# Mutating a helical minibinder against a phage XkdN-like protein

The target is a phage XkdN-like protein: MKNITVEMLLENSKKIEKKDTVKVKVEELNGAVLELEVLNRMEILDILSSNSTDKDSELIYTAGKIFKDEKLITKLGCQMNPIEVVPKVLSQSTIVNISELLMKKAGWNEKFTVEEVVEEIKN

The starting binder has 70 residues: MRRRRRRRRRRRRRRGQNKEEAIVNLAEYFLSRFRWLEEEEERGGEPSEEALRKLLEWFEMFLDFHELLV

Co-folded model of the target and the binder:
């Protein structure tokens, strides 16, 4: 057991900054693979607690680089609200399933723990 | 309009909302998921073990997000 060092924190910071990704097979698109950024809990909370009218689509838009493609947005006429691309290319059931996966990947099934270190009592 | 409040506090105020509005928005999102699950189970008659597990997962997610928000 050793104390935390600045070097440990800096190295861990690089892991946090490097966004994990998840690959999802989309049955609706014949099993094609959609690559999504794993969102952290605060990014998800910001969206879920907002006034957005389509939070599931906003989660997917935020996580999915492909939905930010300018040609796609322009072809679908979504320049004024790019998030609308998502429901134009994916069914609602697919959107709900992907958004649920993103929320689960944000660490709800894995929680890092902290414990108090107490000195041994000697009597 | 208090521009300093919105621009300096955007992370703490989450898109310019007060905390009470944010809590309501969060709760409404998960309530829509609970209602969707209930409607699916009513069509099948009796709730399945899978449906109950999903309900618990969604409820736990709501509590976790609520804790982060408050």
């Amino acid at each position: 057991m050793k104390n935390i060092t600045v070097e440990m924190l800096l190295e861990n910071s690089k892991k946090i900054e490097k966004k994990d990704t998840v690959k999802v097979k989309v049955e609706e698109l014949n099993g094609a693979v959609l690559e999504l950024e794993v969102l952290n809990r605060m990014e998800i909370l910001d969206i879920l607690s907002s006034n957005s009218t389509d939070k599931d689509s906003e989660l997917i838009y935020t996580a999915g680089k492909i939905f930010k493609d300018e040609k796609l947005i322009t072809k679908l006429g979504c320049q004024m609200n790019p998030i609308e691309v998502v429901p134009k290319v994916l069914s609602q059931s697919t959107i709900v399933n992907i958004s649920e996966l993103l929320m689960k990947k944000a660490g709800w099934n894995e929680k890092f723990t902290v414990e108090e270190v107490v000195e041994e009592i000697k009597n | 309009m208090r521009r300093r409040r919105r621009r300096r506090r955007r992370r703490r105020r989450r898109r310019g909302q007060n905390k009470e509005e944010a809590i309501v928005n969060l709760a409404e999102y998960f309530l829509s998921r609970f209602r969707w699950l209930e409607e699916e189970e009513e069509r099948g008659g009796e709730p399945s073990e899978e449906a109950l597990r999903k309900l618990l997962e969604w409820f736990e997610m709501f509590l976790d997000f609520h804790e982060l928000l408050v």

The site is mostly helical. Target Ile44, Leu45, Leu48 and Met103 offer a hydrophobic surface, with Arg41, Lys55, Asp56 and Glu100 supplying charges and the stretch from Ser49 to Asn51 a polar edge. The binder meets it mainly with its third and fourth helices. All the structures and changes in binding described here are computed, and none has been measured. Each mutant is made from, and compared with, the current lead, which at first is the starting binder.

## 1. Tryptophan in place of Arg33

Predicted affinity falls with tryptophan in place of Arg33. The arginine, on the binder's third helix, forms a salt bridge with target Asp56 and lies against target Val96. Tryptophan keeps the valine contact but cannot pair with the charge. That loss probably outweighs a new hydrogen bond from binder Tyr29 to target Ser99.

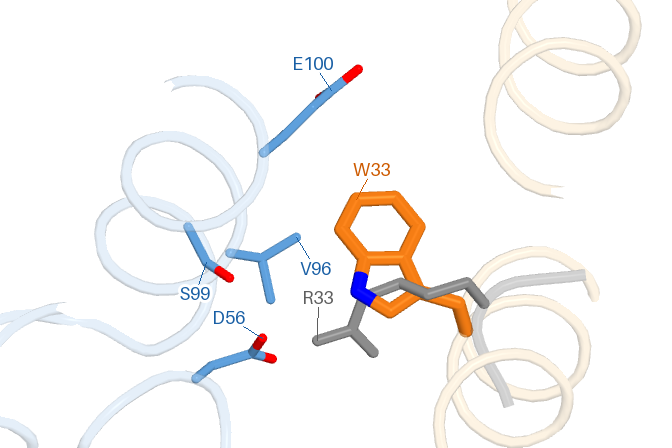
Tryptophan (orange) in place of Arg33 (gray), with target Asp56, Val96, Ser99 and Glu100 in blue. The close-ups each come from a single predicted structure, whose polar contacts are dashed; the text follows the consensus of the predictions, so the two can differ.

## 2. Valine in place of Arg14

Valine in place of Arg14 leaves predicted affinity about where it was. Neither side chain at this second-helix position makes a lasting contact with the target, and the mutation is not kept.

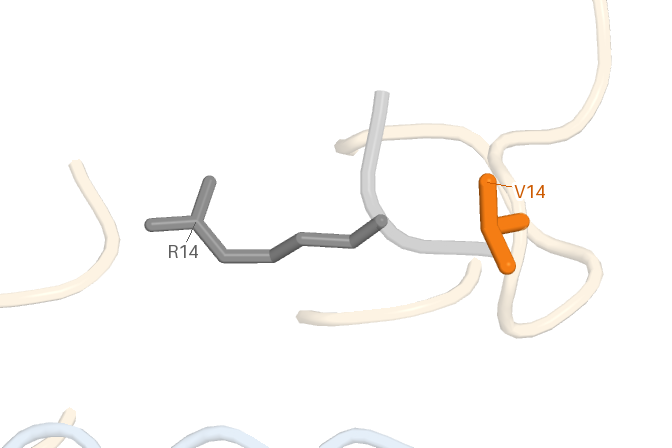
Valine in place of Arg14, with the old binder laid onto the new pose and no target residue near enough to draw.

## 3. Glutamine in place of Tyr29

Glutamine in place of Tyr29 is computed to be strongly unfavorable. From the third helix, the tyrosine rests against target Leu48, Lys55, Asp56 and Met103 and hydrogen-bonds to Asp56. The mutant cannot be placed on the target with confidence, so its contacts are unknown. Presumably glutamine, although able to hydrogen-bond, cannot replace the broad surface of the ring.

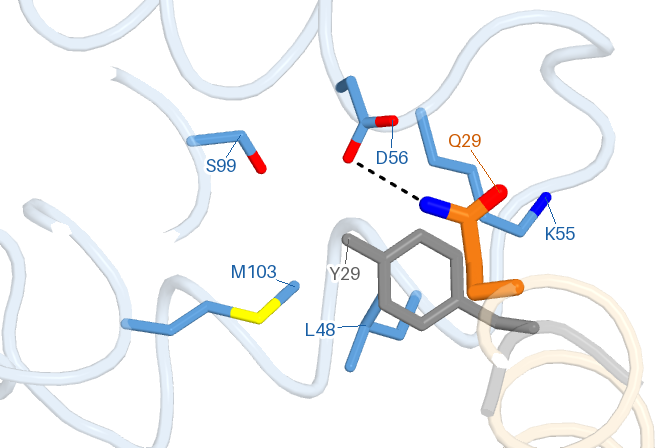
Glutamine in place of Tyr29, with target Leu48, Lys55, Asp56, Ser99 and Met103.

## 4. Arginine in place of Leu68

With arginine in place of Leu68, predicted affinity is lower. This leucine, near the end of the fourth helix, leans on target Arg41. The mutation turns that contact into a close approach of positive charges, and repulsion is the likely cost.

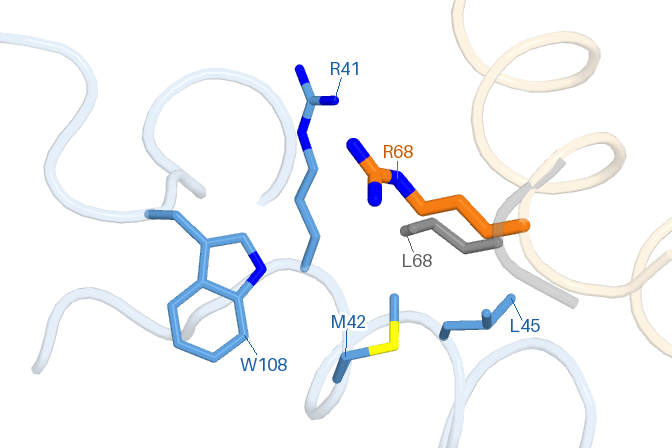
Arginine in place of Leu68, with target Arg41, Met42, Leu45 and Trp108.

## 5. Methionine in place of Ala22

Predicted affinity is essentially unchanged by methionine in place of Ala22. The alanine, on the third helix, only grazes target Ser49, whereas methionine reaches far enough to sit against it. A nonpolar chain seems to gain little from covering a small polar residue, and alanine stays.

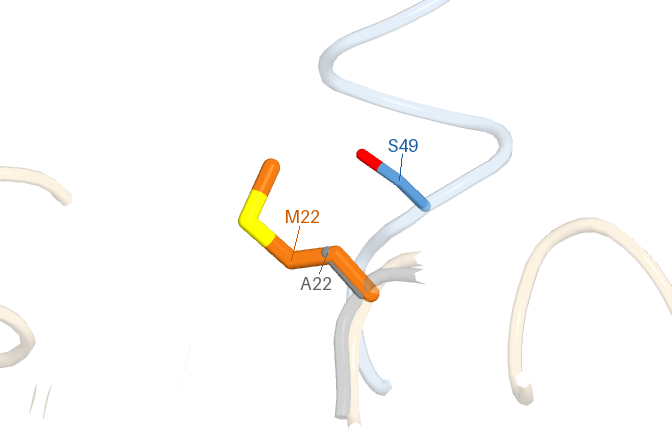
Methionine in place of Ala22, beside target Ser49.

## 6. Alanine in place of Leu26

Alanine in place of Leu26 lowers predicted affinity. The leucine extends from the third helix to target Leu45 and Leu48, but alanine reaches only Leu48. The shorter side chain probably leaves this hydrophobic patch less well covered.

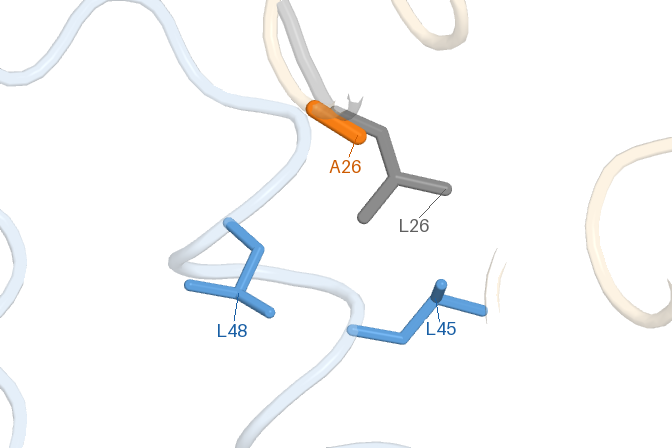
Alanine in place of Leu26, with target Leu45 and Leu48.

## 7. Leucine in place of Phe30

Leucine in place of Phe30 is computed to be unfavorable. The ring, also on the third helix, touches target Leu48, while leucine finds no consistent partner, suggesting that hydrophobicity is not enough without the right reach. Binder Lys54 also loses its salt bridge to target Glu100. New contacts from binder Trp36 to target Gln92 and Ser93 apparently do not compensate.

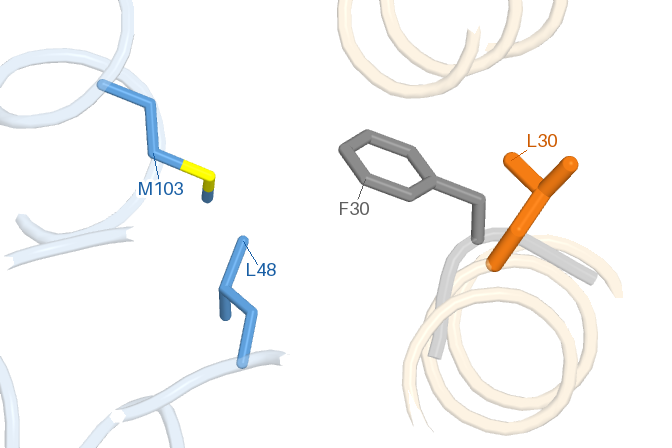
Leucine in place of Phe30, with target Leu48 and Met103.

## 8. Lysine in place of Tyr29

Predicted affinity falls steeply with lysine in place of Tyr29. Lysine still touches target Leu48 and makes a salt bridge with Asp56, but it gives up the ring's packing against target Lys55, Asp56 and Met103. Taken with the glutamine mutant, this suggests that a polar partner for Asp56 is no substitute for aromatic bulk.

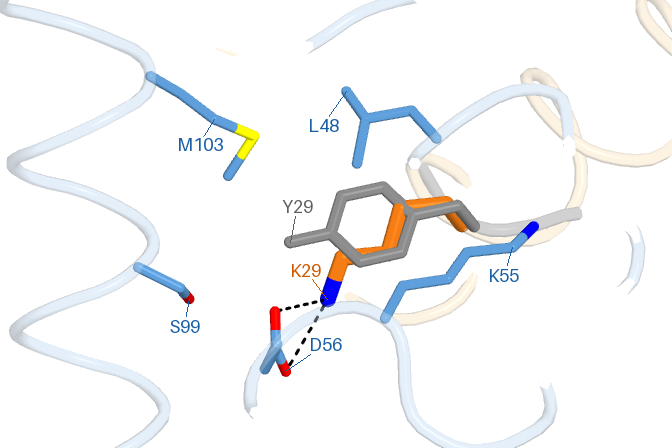
Lysine in place of Tyr29, with target Leu48, Lys55, Asp56, Ser99 and Met103.

## 9. Isoleucine in place of Arg14

Isoleucine in place of Arg14 is computed to be roughly neutral. Like arginine and valine, it has no persistent contact with the target, as expected of a position outside the interface. The current lead keeps its arginine.

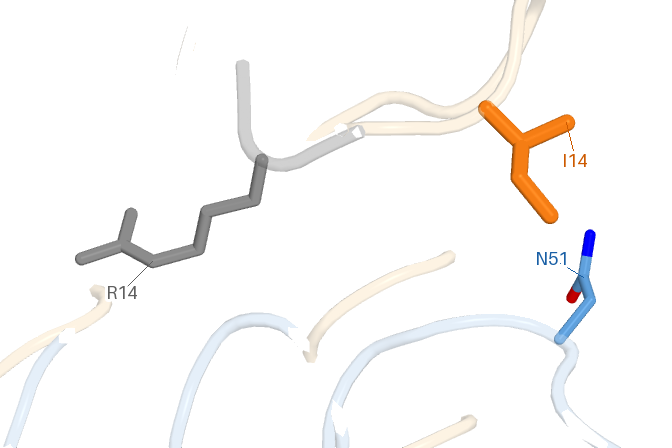
Isoleucine in place of Arg14, with the old binder laid onto the new pose and target Asn51 drawn.

## 10. Lysine in place of Leu69

The mutant with lysine in place of Leu69 has lower predicted affinity. Both side chains lie against target Leu45 from the end of the fourth helix, so the contacts alone do not explain the drop. One possibility is the cost of bringing a charge next to a hydrophobic surface.

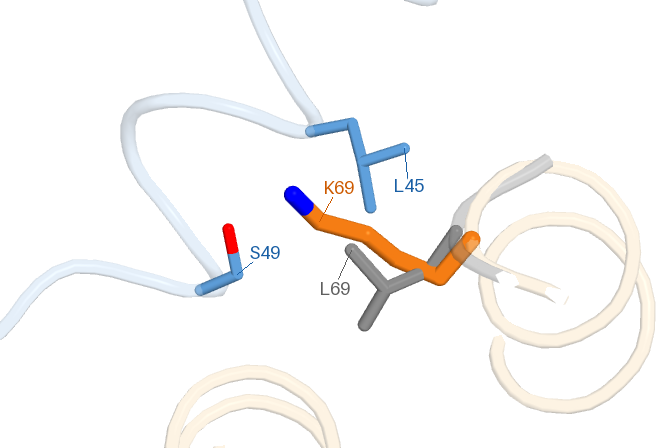
Lysine in place of Leu69, with target Leu45 and Ser49.

## 11. Aspartate in place of Glu21

Predicted affinity hardly moves with aspartate in place of Glu21. The glutamate, on the third helix, hydrogen-bonds to target Asn51, while the shorter aspartate merely brushes target Ser49. Binder Asn25 also loses its hydrogen bond to Asn51, and binder Asp64 comes away from target Trp108. These interactions seem to contribute little, though the current lead stays as it is.

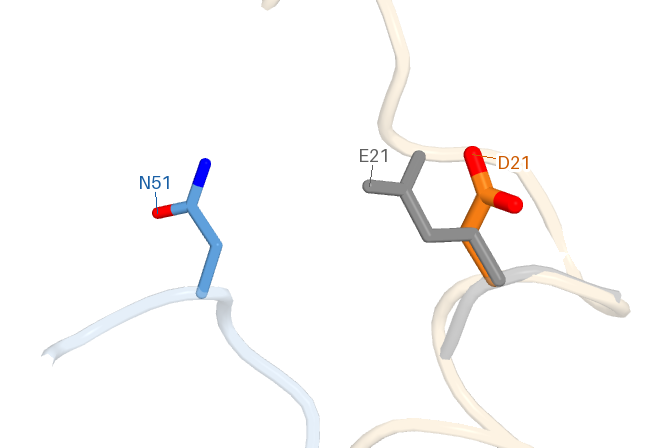
Aspartate in place of Glu21, with target Asn51.

## 12. Arginine in place of Trp58

Arginine in place of Trp58 makes predicted affinity fall. The tryptophan, on the fourth helix, both rests on target Glu100 and hydrogen-bonds to it. In the mutant, binder Arg58 and Arg33 form salt bridges with Glu100, while binder Lys54 loses its own and Asp64 leaves target Trp108. Rearranging the charge pairs apparently cannot repay the loss of the indole's packing.

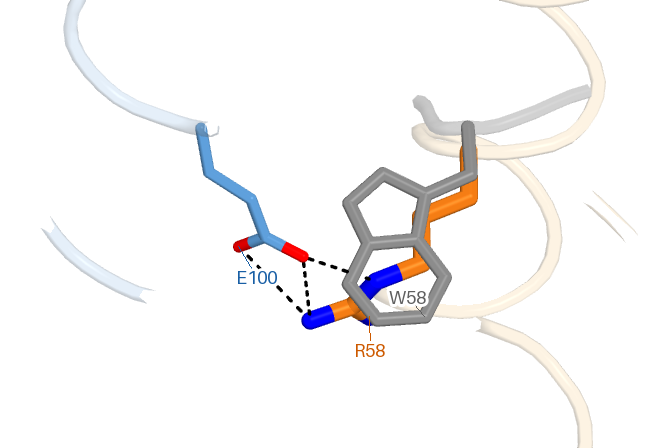
Arginine in place of Trp58, with target Glu100.

## 13. Tryptophan in place of Leu69

Predicted affinity is lower with tryptophan in place of Leu69. The larger side chain keeps target Leu45 and adds Ser49. Binder Phe65 gains target Met103 and binder Leu68 gains target Met42, although binder Asp64 loses target Trp108. These contacts do not readily account for the result. Since lysine is also unfavorable here, a compact aliphatic side chain may simply fit best.

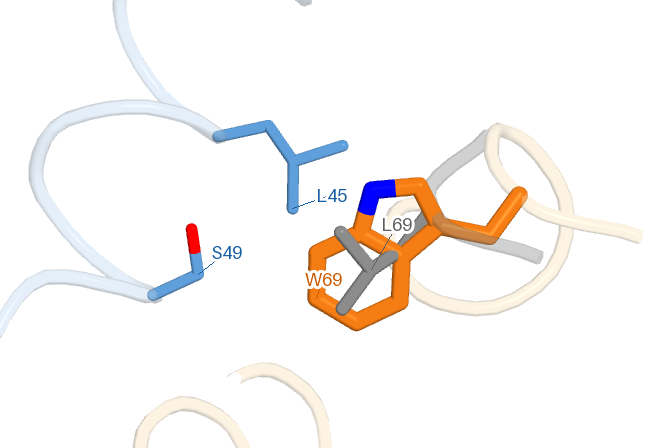
Tryptophan in place of Leu69, with target Leu45 and Ser49.

## 14. Tyrosine in place of Met61

Predicted affinity rises with tyrosine in place of Met61, and this mutant becomes the current lead. The methionine, on the fourth helix, touches target Met103 and Trp108, whereas tyrosine keeps only Met103. Elsewhere, binder Phe65 gains Met103 and binder Trp36 settles against target Gln92 and Ser93. Binder Tyr29 and Arg33 lose their packing with target Met103 and Val96, respectively, and the salt bridge from binder Glu57 to target Lys104 goes.

Aromatic rings often pair well with methionine, so better packing around Met103 is plausible, but with so much shifting the cause is uncertain.

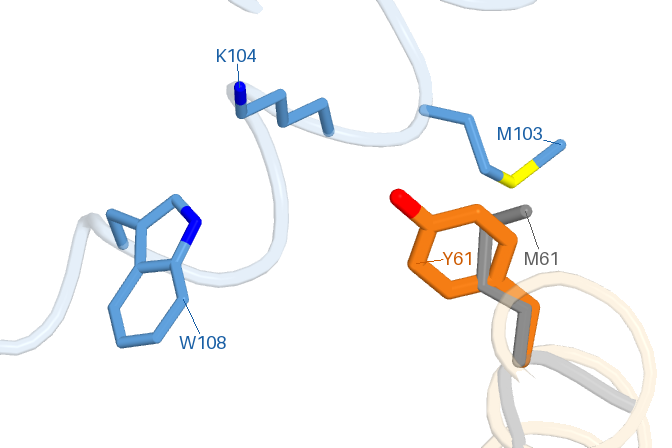
Tyrosine in place of Met61, with target Met103, Lys104 and Trp108.

## 15. Tyrosine in place of Phe30

Tyrosine in place of Phe30 gives a much lower predicted affinity than the current lead. The ring keeps target Leu48 and now reaches target Met103, which binder Tyr29 regains and binder Phe65 loses. Binder Leu68 also picks up target Leu45. None of this obviously explains so large a fall. The added hydroxyl may be buried without a hydrogen-bond partner, or may crowd its neighbors.

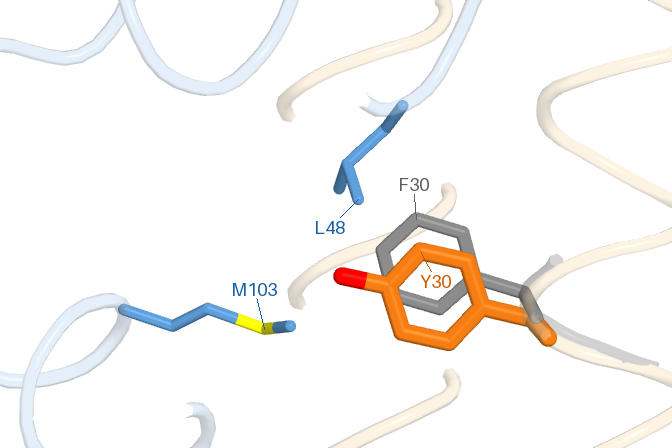
Tyrosine in place of Phe30, with target Leu48 and Met103.

## 16. Arginine in place of Lys54

Arginine in place of Lys54 is computed to be favorable, and it joins Tyr61 in the current lead. Like the lysine, this fourth-helix arginine lies along target Glu100 and forms a salt bridge with it, but it also hydrogen-bonds to target Asn97. The broader guanidinium group can serve both partners, which probably helps.

Binder Trp58 also gains a hydrogen bond to Glu100, and binder Tyr29 and Arg33 recover their packing with target Met103 and Val96. In exchange, Arg33 gives up a hydrogen bond to target Ser99, and binder Trp36 leaves target Gln92.

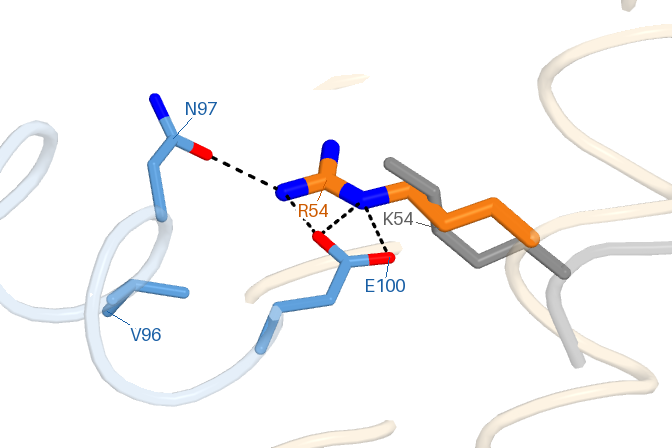
Arginine in place of Lys54, with target Val96, Asn97 and Glu100.

## 17. Threonine in place of Arg5

Threonine in place of Arg5 makes no appreciable difference to predicted affinity. The position is on the first helix, where neither residue engages the target in a sustained way. The mutation is not carried forward.

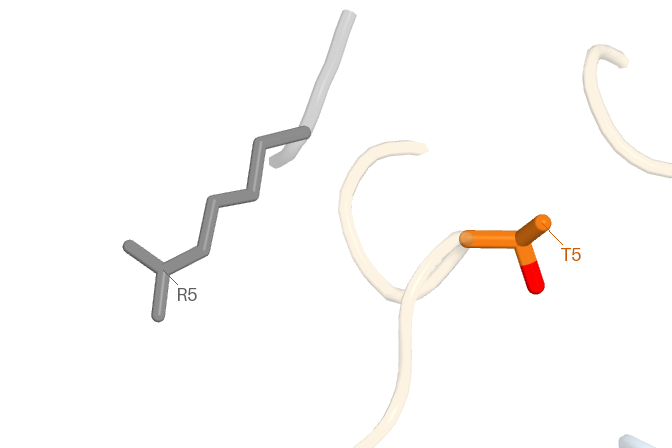
Threonine in place of Arg5, with the old binder laid onto the new pose and no target residue near enough to draw.

## The final design and what the target wants

The best design overall carries tyrosine in place of Met61 and arginine in place of Lys54: MRRRRRRRRRRRRRRGQNKEEAIVNLAEYFLSRFRWLEEEEERGGEPSEEALRRLLEWFEYFLDFHELLV

Its predicted affinity is much higher than that of the starting binder, and its interface is modelled with confidence.

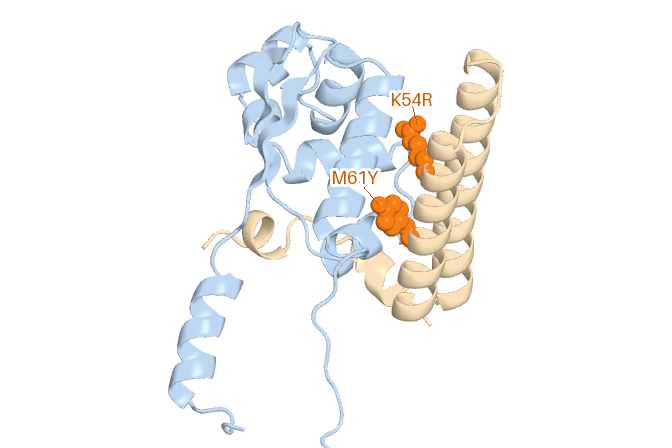
The whole final complex, with the target pale blue, the binder pale orange and the side chains that differ from the start as orange spheres.

The predictions favor well-fitted aromatic and aliphatic side chains over target Leu45, Leu48 and Met103. On the binder's third helix, that means leucine at 26, phenylalanine at 30 and tyrosine at 29, which combines ring packing with a hydrogen bond to target Asp56. On the fourth, it means tyrosine at 61 and leucine at 69, with Leu68 beside target Arg41. Binder Phe65 spans the hydrophobic patch and Asn25 hydrogen-bonds to the polar edge, but neither is mutated here, so their importance is inferred from structure alone.

Around the target's acidic residues, the predictions favor arginine at binder position 33 for Asp56, arginine at 54 for Glu100 and nearby Asn97, and tryptophan at 58 against Glu100. The mutations tried at binder positions 5, 14, 21 and 22 make little computed difference.

The changes most strongly disfavored are a flexible polar chain in place of Tyr29 and a hydroxyl added to Phe30. The predictions also argue against shrinking Leu26 or Phe30, giving up the charge at 33 or the indole at 58, setting a positive charge beside target Arg41, and making position 69 charged or bulky.